Scientist: The target is a glyoxalase/bleomycin resistance protein/dioxygenase from Acaryochloris.

Target sequence: MTSTPKESMAQNQFSGLSPILNVSSIPTSIDYYVNVLGFQKDWDWGDPPTFASVSRDDVCIFLCQGAQGQPGTWISIFVADVDALFIDYKAKGAKIRQAPTNFSWGMREMNIEDPDGHRLRVGSATNEPSDGVPLCED

Starting antibody Fv, numbered sequentially along each chain: VH: EVKLVESGGGLVKPGGSLKLSCTASGIFMGNFVTSWVRQIPEKRLEWVASINAIGENFYPDSVKGRFTISRDNVRNILYLQMSSLRSEDTALYYCARGTNLQYWGQGTLVTVSS VL: DIVMTQAAFSNPVTLGTSASISCRSTKSVTDSDGVNTLYWYLQKPGQSPQLLIYQLSNRASGVPDRFSSSGSGTDFTLRISRVEAEDVGVYYCAQNRDGRRTFGGGTKLEIK

A model of the two together, with the target as the first chain:
């Protein structure tokens, strides 16, 4: 324990993160995130919309049409029970690239793809041994 | 841990004004839709204001023109400025976060009485 | 504004059995994006409301699978299988079509 860690941390504490994903179609991405992945549409901007927000619990994702990144971005999301979520996502037709798998870094993770090739690496902590399977790649 | 704590409630006369605060800790509120919802004890919940991440404000007709929602992103505080208060504005006022109103504070009581 | 109507009391239920709570709206709660903007909240005695169901049929995080919701048109039902003592409270339906959120009057769940 350092002598002044709380004072240093409190000065510029980071308090959140919202990834911005480059998408080809705002309506298509909203439909997938809302109806397949269980997010809520929060708002959109523009006429027709070129920017939008979807959220679930403490996770907020911005969607930008054709800009602010490239397709195929990877995001890591922590959830309480990845197995329960996997059952729900499979039933709703999510594009699952890798089913929940125990990895050597202490996480059980699944890999979900969105319409633009963005990847959601969704995981829960685990004490179980690694399954010895490599991380999903294309 | 994310916490929402309302304050600023109290007794005020009809026609008066009051400013409510909702202090958030554990997460930056400015990226989320945030709202005020009120409840008369043992009666209906009523949504009274929302503000989204790009600063658009929304109100029902019952309070439009009298209430103003605002946000201080530096201090991570949500406000409700209430004016021209009426007896029917007496309620417990909750702060809520998320478009789905998923997280709620404990409420602050506003009493409008002569 | 869309009016949400609920009975003030449910039929009393025995612990471990099923309960159903009804809600009716004066207009469709489906928004222009095709999203069913229907919500269910539970307010336990002395507590703030807590979200149970969003967008008609999605359970909020941490809500057990014995809670489910269904409906069509203007008629909606929250079903609680295997009612437990901690389920006592007032259940509110709500809609958020067009961002003008309104709540039902609440239905108190009673245990026999």
């Amino acid at each position: 324990m350092t002598s002044t860690p709380k004072e240093s941390m409190a000065q510029n504490q980071f308090s959140g993160l919202s990834p911005i994903l480059n998408v080809s179609s705002i309506p298509t991405s909203i439909d997938y995130y809302v109806n397949v992945l269980g997010f809520q549409k929060d708002w959109d901007w523009g006429d027709p919309p070129t920017f939008a927000s979807v959220s679930r619990d403490d996770v907020c994702i911005f969607l930008c049409q054709g800009a602010q990144g490239q397709p195929g971005t990877w995001i890591s999301i922590f959830v309480a029970d990845v197995d329960a979520l996997f059952i729900d996502y499979k039933a709703k037709g999510a594009k699952i690239r890798q089913a929940p798998t125990n990895f050597s870094w202490g996480m059980r993770e699944m890999n979900i793809e969105d319409p633009d090739g963005h990847r959601l690496r969704v995981g829960s902590a685990t004490n179980e041994p690694s399954d010895g399977v490599p991380l999903c790649e294309d | 841990e994310v916490k929402l704590v309302e304050s600023g409630g109290g007794l005020v006369k009809p026609g008066g004004s009051l400013k409510l605060s909702c202090t958030a800790s554990g997460i930056f509120m400015g990226n989320f839709v945030t709202s005020w919802v009120r409840q008369i004890p043992e009666k209906r919940l009523e949504w009274v204001a929302s503000i989204n991440a790009i600063g658009e404000n929304f109100y029902p007709d019952s309070v439009k023109g009298r209430f103003t929602i605002s946000r201080d992103n530096v201090r991570n505080i949500l406000y409700l400025q209430m004016s021209s208060l009426r007896s029917e504005d007496t309620a417990l006022y909750y702060c809520a976060r998320g478009t789905n109103l998923q997280y709620w504070g404990q409420g602050t009581l506003v009493t409008v009485s002569s | 504004d869309i009016v949400m109507t609920q009975a003030a009391f449910s039929n009393p239920v025995t612990l471990g059995t099923s309960a159903s709570i009804s809600c009716r709206s004066t207009k469709s709660v489906t928004d222009s994006d095709g999203v069913n903007t229907l919500y269910w909240y539970l307010q336990k005695p002395g507590q703030s409301p807590q979200l149970l169901i969003y967008q008609l049929s999605n359970r909020a995080s941490g809500v057990p699978d014995r809670f489910s919701s269904s409906g069509s048109g203007t008629d909606f039902t929250l079903r609680i299988s295997r009612v437990e003592a901690e389920d006592v409270g007032v259940y509110y339906c709500a809609q958020n079509r067009d961002g003008r959120r309104t709540f039902g009057g609440g239905t108190k769940l009673e245990i026999k």

All structures and binding outcomes here are computational predictions, and none has been measured.

What does VH F32L+I54Y do?

Colleague: It ranks far worse, so the starting design remains the parent sequence. VH F32 lies against target D58 and C60, and VH I54 against target W43 and W45. The variant has no reliable pose, so losing one ring or making room for the other could be the trouble.

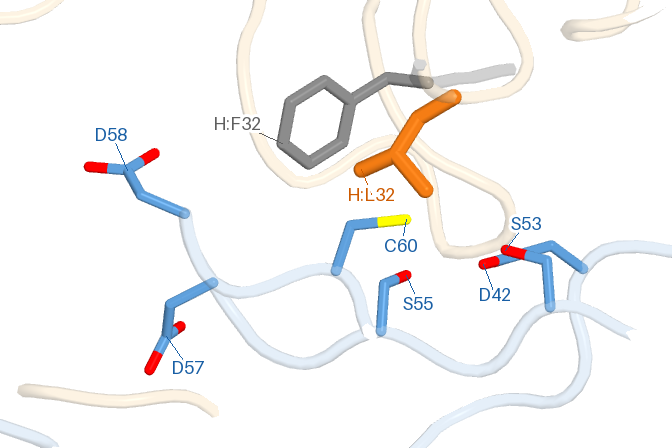
VH F32L, overlaid on the parent pose near target S55, D58 and C60, with the old side chain gray, the new one orange and target residues blue. These views use one predicted model apiece and draw its polar contacts as dashes; the text goes by what most predictions agree on, which may be fewer bonds.

Scientist: And VH G55E+Q102L?

Colleague: Predicted binding is stronger, and this becomes the parent sequence. In CDR-H3, leucine gives up glutamine's hydrogen bond to target D57 but still rests against it. VH 55 makes no consistent contact either way. Elsewhere, VH A53 gains packing with target F62 and VH T99 with target D42, although VL D33 now lies near the like-charged target D44. Better seating may explain the gain, but neither mutation can be credited alone.

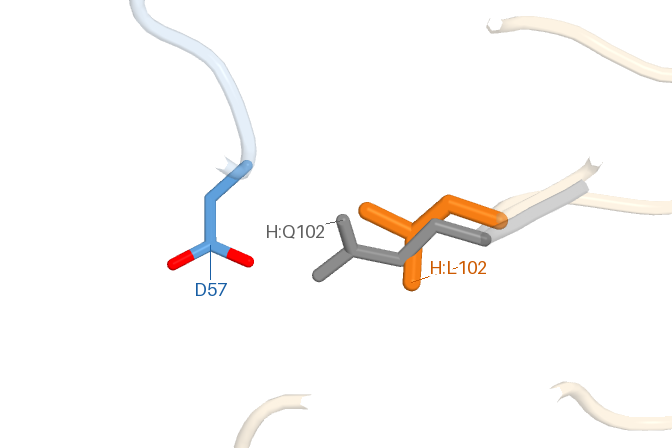
VH Q102L beside target D57.

Scientist: What about VH L102Y+VL D33E?

Colleague: That ranks worse and is set aside. Tyrosine only grazes target D57. The longer acid in CDR-L1 keeps the salt bridge to target K41 but remains near target D44. VL Q55 also loses its hydrogen bonds to the backbone of target F39 and K41, suggesting that the larger side chains shift the fit.

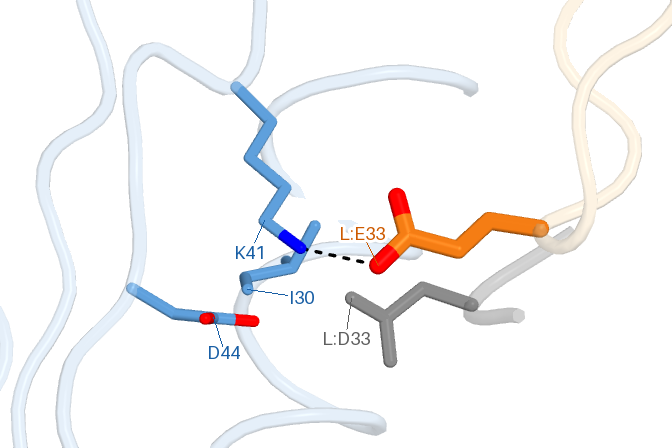
VL D33E with target I30, K41 and D44.

Scientist: How does VH N52S+A53D fare?

Colleague: Far worse, and the parent sequence stays. Both original CDR-H2 residues touch target W43, and VH A53 also meets target F62. The variant cannot be placed with confidence, but burying a charge against aromatic rings would plausibly be costly, and serine offers less packing surface.

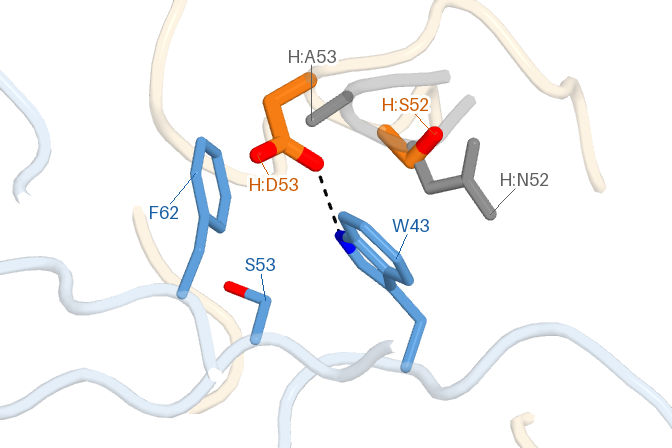
VH N52S+A53D with target W43, S53 and F62.

Scientist: Suppose the step is VH I27Y alone.

Colleague: Predicted binding is much weaker, so it is dropped. The isoleucine only brushes target S15 and D58, and tyrosine yields no dependable pose. Such light contacts don't explain the loss; perhaps the ring disturbs the shape of CDR-H1.

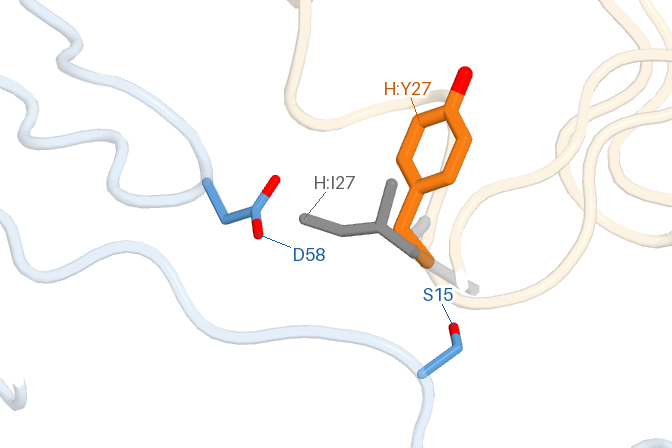
VH I27Y near target S15 and D58.

Scientist: What happens with VH Y103T+VL Y39M?

Colleague: The pair is predicted to bind more weakly and is not kept. VH Y103 hydrogen-bonds to target D58, and VL Y39 both bonds to and lies against target Q40. Neither replacement holds a steady contact, and packing on target F62, D42 and Q40 recedes elsewhere. Threonine probably lacks the reach, and methionine has no hydroxyl.

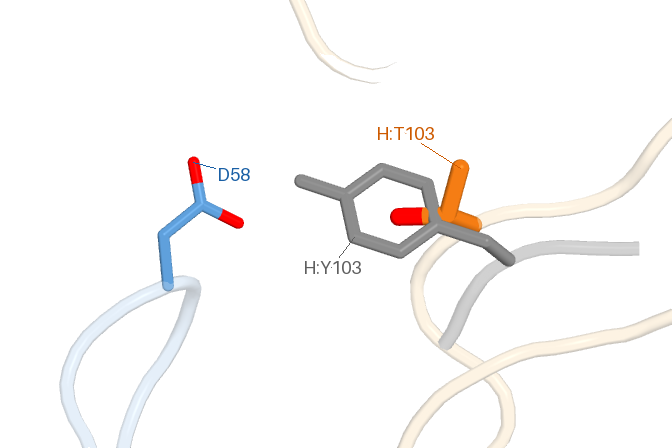
VH Y103T beside target D58.

Scientist: And VH N31P+L102A?

Colleague: It ranks far below the parent sequence, which stands. VH N31 hydrogen-bonds to target S18, something proline's side chain cannot do, and alanine removes most of the side chain that meets target D57. With no trustworthy pose, the two effects can't be separated.

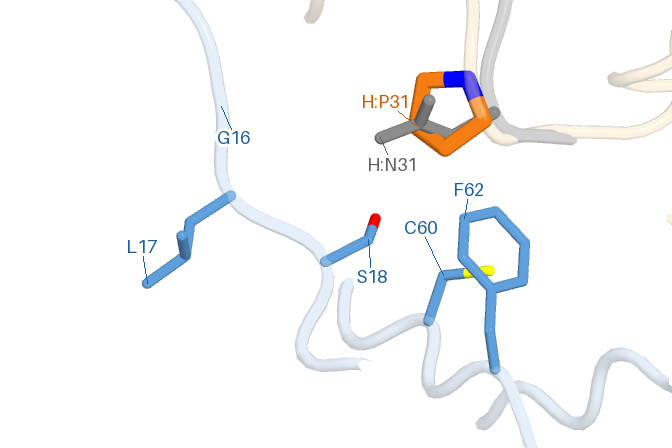
VH N31P with target L17, S18, C60 and F62.

Scientist: What comes of VL Y54T+Q55W?

Colleague: Much weaker predicted binding, so neither is retained. The framework residue VL Y54 hydrogen-bonds to the backbone of target G38, while VL Q55 bonds to target Q40 and the backbone of F39 and K41. Threonine keeps only packing on Q40, and tryptophan finds no stable contact. VL S61 also loses its bond to target D57. This stretch seems to need precisely placed polar groups.

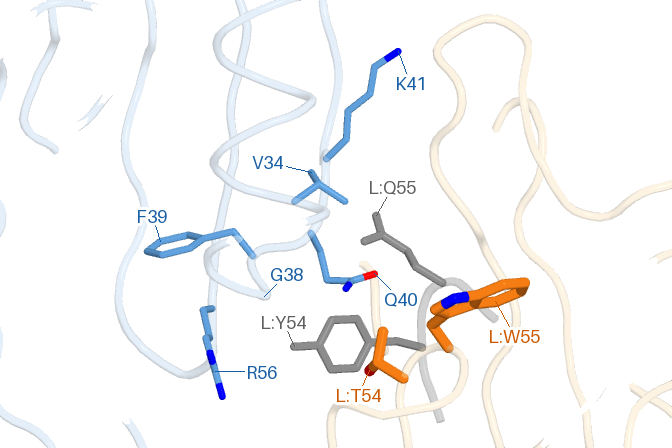
VL Y54T+Q55W with target G38, F39, Q40 and K41.

Scientist: How about VL V35I?

Colleague: It is predicted to bind more tightly and becomes the parent sequence. Valine in CDR-L1 touches target K41; isoleucine keeps that contact and reaches V34 on a target helix. The added nonpolar packing apparently outweighs VL Y54 losing its packing on target G38.

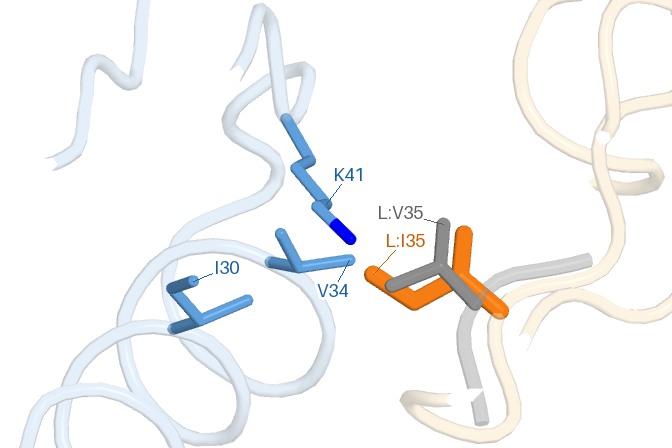
VL V35I with target I30, V34 and K41.

Scientist: What does VH T99N+VL S61G give?

Colleague: A design that ranks worse, leaving the parent sequence unchanged. Asparagine still lies against target Q40 and D42, but exchanges threonine's hydrogen bond to the D42 side chain for bonds to the backbone of K41 and D42. Glycine loses serine's bond to target D57. The backbone bonds may not compensate for those to the two carboxylates.

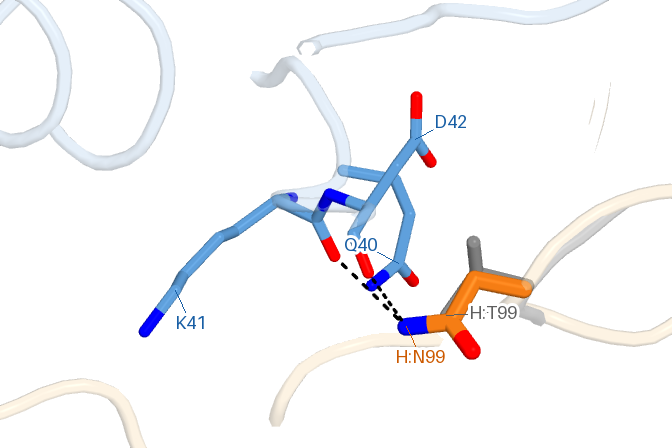
VH T99N with target Q40, K41 and D42.

Scientist: And VH V33T+VL D33N?

Colleague: Predicted binding is weaker, so we leave it. VH V33 hardly reaches target D42 and W43, whereas threonine hydrogen-bonds to D42, and VH T99 gains bonds there too. VL N33 touches target I30 and removes the repulsion with target D44, but forfeits the K41 salt bridge. Perhaps too little replaces that bridge, or burying more polar groups offsets their bonds.

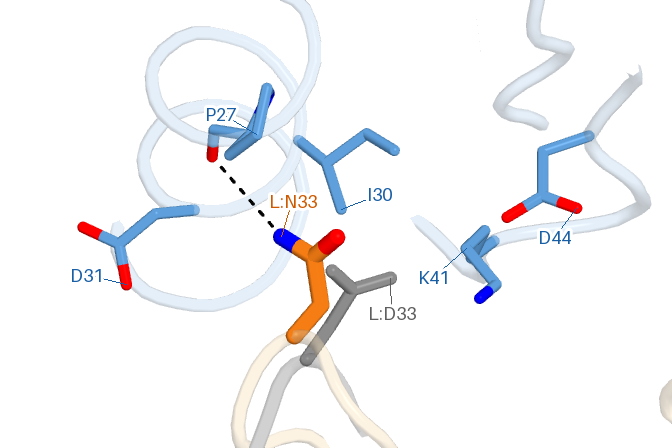
VL D33N with target I30, K41 and D44.

Scientist: What if VH N31P+T99N are combined?

Colleague: They rank far worse and are discarded. Proline lies against target C60 and F62, losing the hydrogen bonds to target S18 and the L17 backbone. VH N99 again bonds to the backbone of target K41 and D42. Both proline variants fall sharply, which suggests that VH 31 needs its polar group or backbone freedom, though neither isolates the mutation.

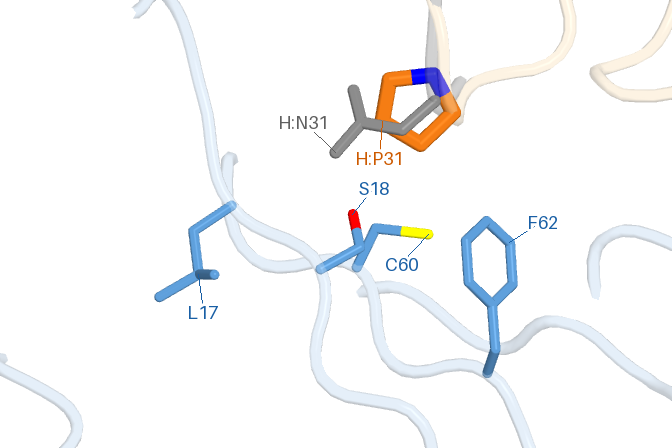
VH N31P with target L17, S18, C60 and F62.

Scientist: How does VH F28Y+T99V compare?

Colleague: It is predicted to bind much more weakly, and the parent sequence holds. Tyrosine meets target S15 and G16 just as phenylalanine does. Valine keeps threonine's shape and packing but cannot hydrogen-bond to target D42, a likely cost beside a carboxylate. VL D31 also loses a salt bridge to target K41, and packing on target F62 and Q40 diminishes.

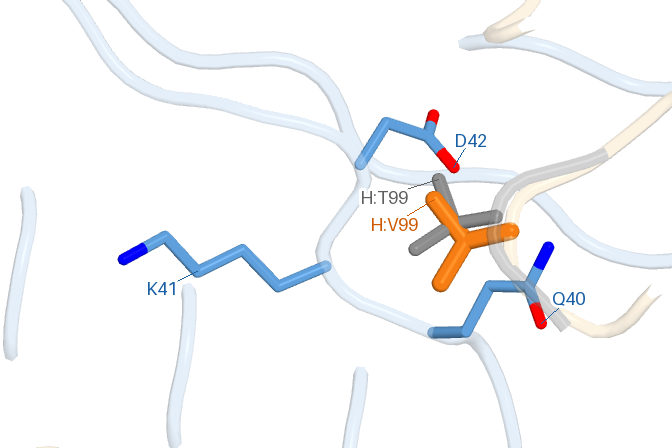
VH T99V with target Q40, K41 and D42.

Scientist: What about VH F28I+VL D33F?

Colleague: This ranks better and is the new parent sequence. VH I28 keeps contact with target S15 but not G16, and the backbone of framework VH N73 gains a hydrogen bond to S15. VL F33 spreads across target P27, I30, K41, D44 and P49. Both VL D33 and VL D31 lose their salt bridges to K41, but the repulsion with D44 goes too. The ring plausibly supplies broad packing that asparagine could not, although the VH mutation may contribute.

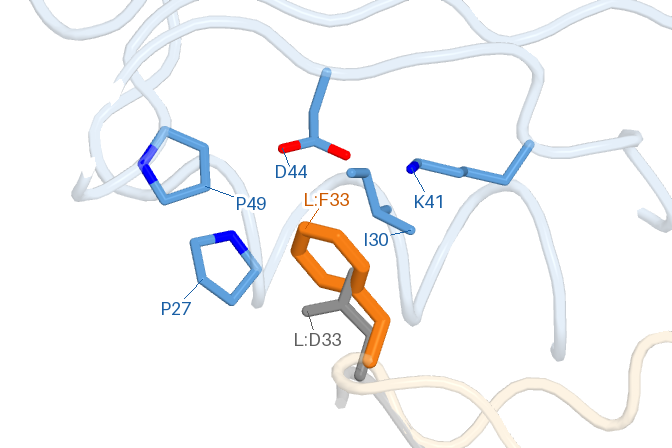
VL D33F with target P27, I30, K41, D44 and P49.

Scientist: And VH N31D+R97F?

Colleague: Predicted binding is weaker, so the pair is not adopted. Aspartate keeps the hydrogen bond to target S18 but loses the one to the L17 backbone. VH R97 forms a salt bridge with target D58 and bonds to the D57 backbone, while phenylalanine merely skims D57. The VH N73 bond to target S15 also disappears. Removing a positive charge from this acidic loop is a likely cost.

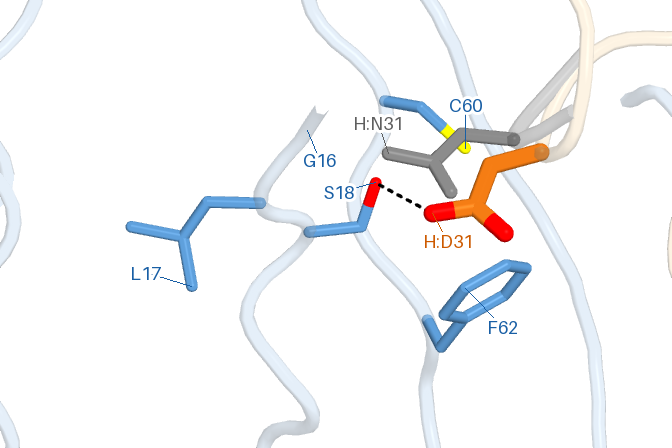
VH N31D with target L17, S18, C60 and F62.

Scientist: Which design comes out best overall?

Colleague: The one carrying VH F28I+G55E+Q102L and VL D33F+V35I. It ranks far better than the start, with a confidently predicted interface.

Its sequence is: VH: EVKLVESGGGLVKPGGSLKLSCTASGIIMGNFVTSWVRQIPEKRLEWVASINAIEENFYPDSVKGRFTISRDNVRNILYLQMSSLRSEDTALYYCARGTNLLYWGQGTLVTVSS VL: DIVMTQAAFSNPVTLGTSASISCRSTKSVTDSFGINTLYWYLQKPGQSPQLLIYQLSNRASGVPDRFSSSGSGTDFTLRISRVEAEDVGVYYCAQNRDGRRTFGGGTKLEIK

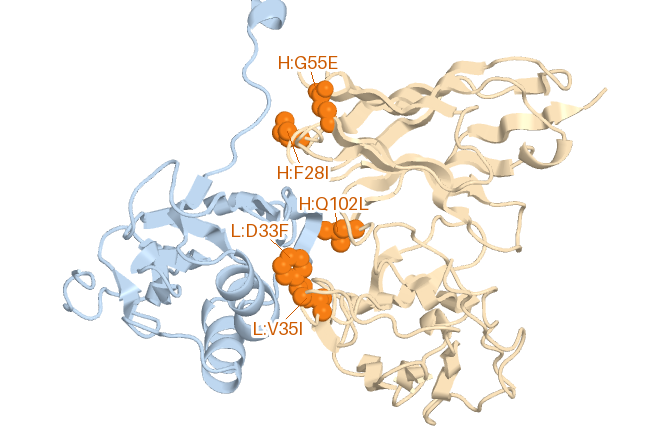
The final complex, with the target pale blue, the binder pale orange and side chains that differ from the start as orange spheres.

Scientist: So what does this target want from a binder?

Colleague: The predictions favor polar partners along its central strand and acidic loop, with nonpolar packing alongside. VL Y39, Y54 and Q55 and VH T99 supply hydrogen bonds along target G38 to D42. VH R97, VH Y103 and VL S61 engage target D57 and D58, with VH L102 resting nearby. VH N31 bonds to target L17 and S18.

For packing, they favor isoleucine at VL 35 and phenylalanine at VL 33 against the patch around target I30, V34 and K41. VH F32 covers target C60, and VH N52, A53 and I54 meet the aromatic surface of target W43, W45 and F62.

They disfavor tyrosine at VH 27 and, less certainly because these mutations come in pairs, proline at VH 31, an acid at VH 53, tryptophan at VL 55, and removing the side chains that bond to target D42, D57 and D58.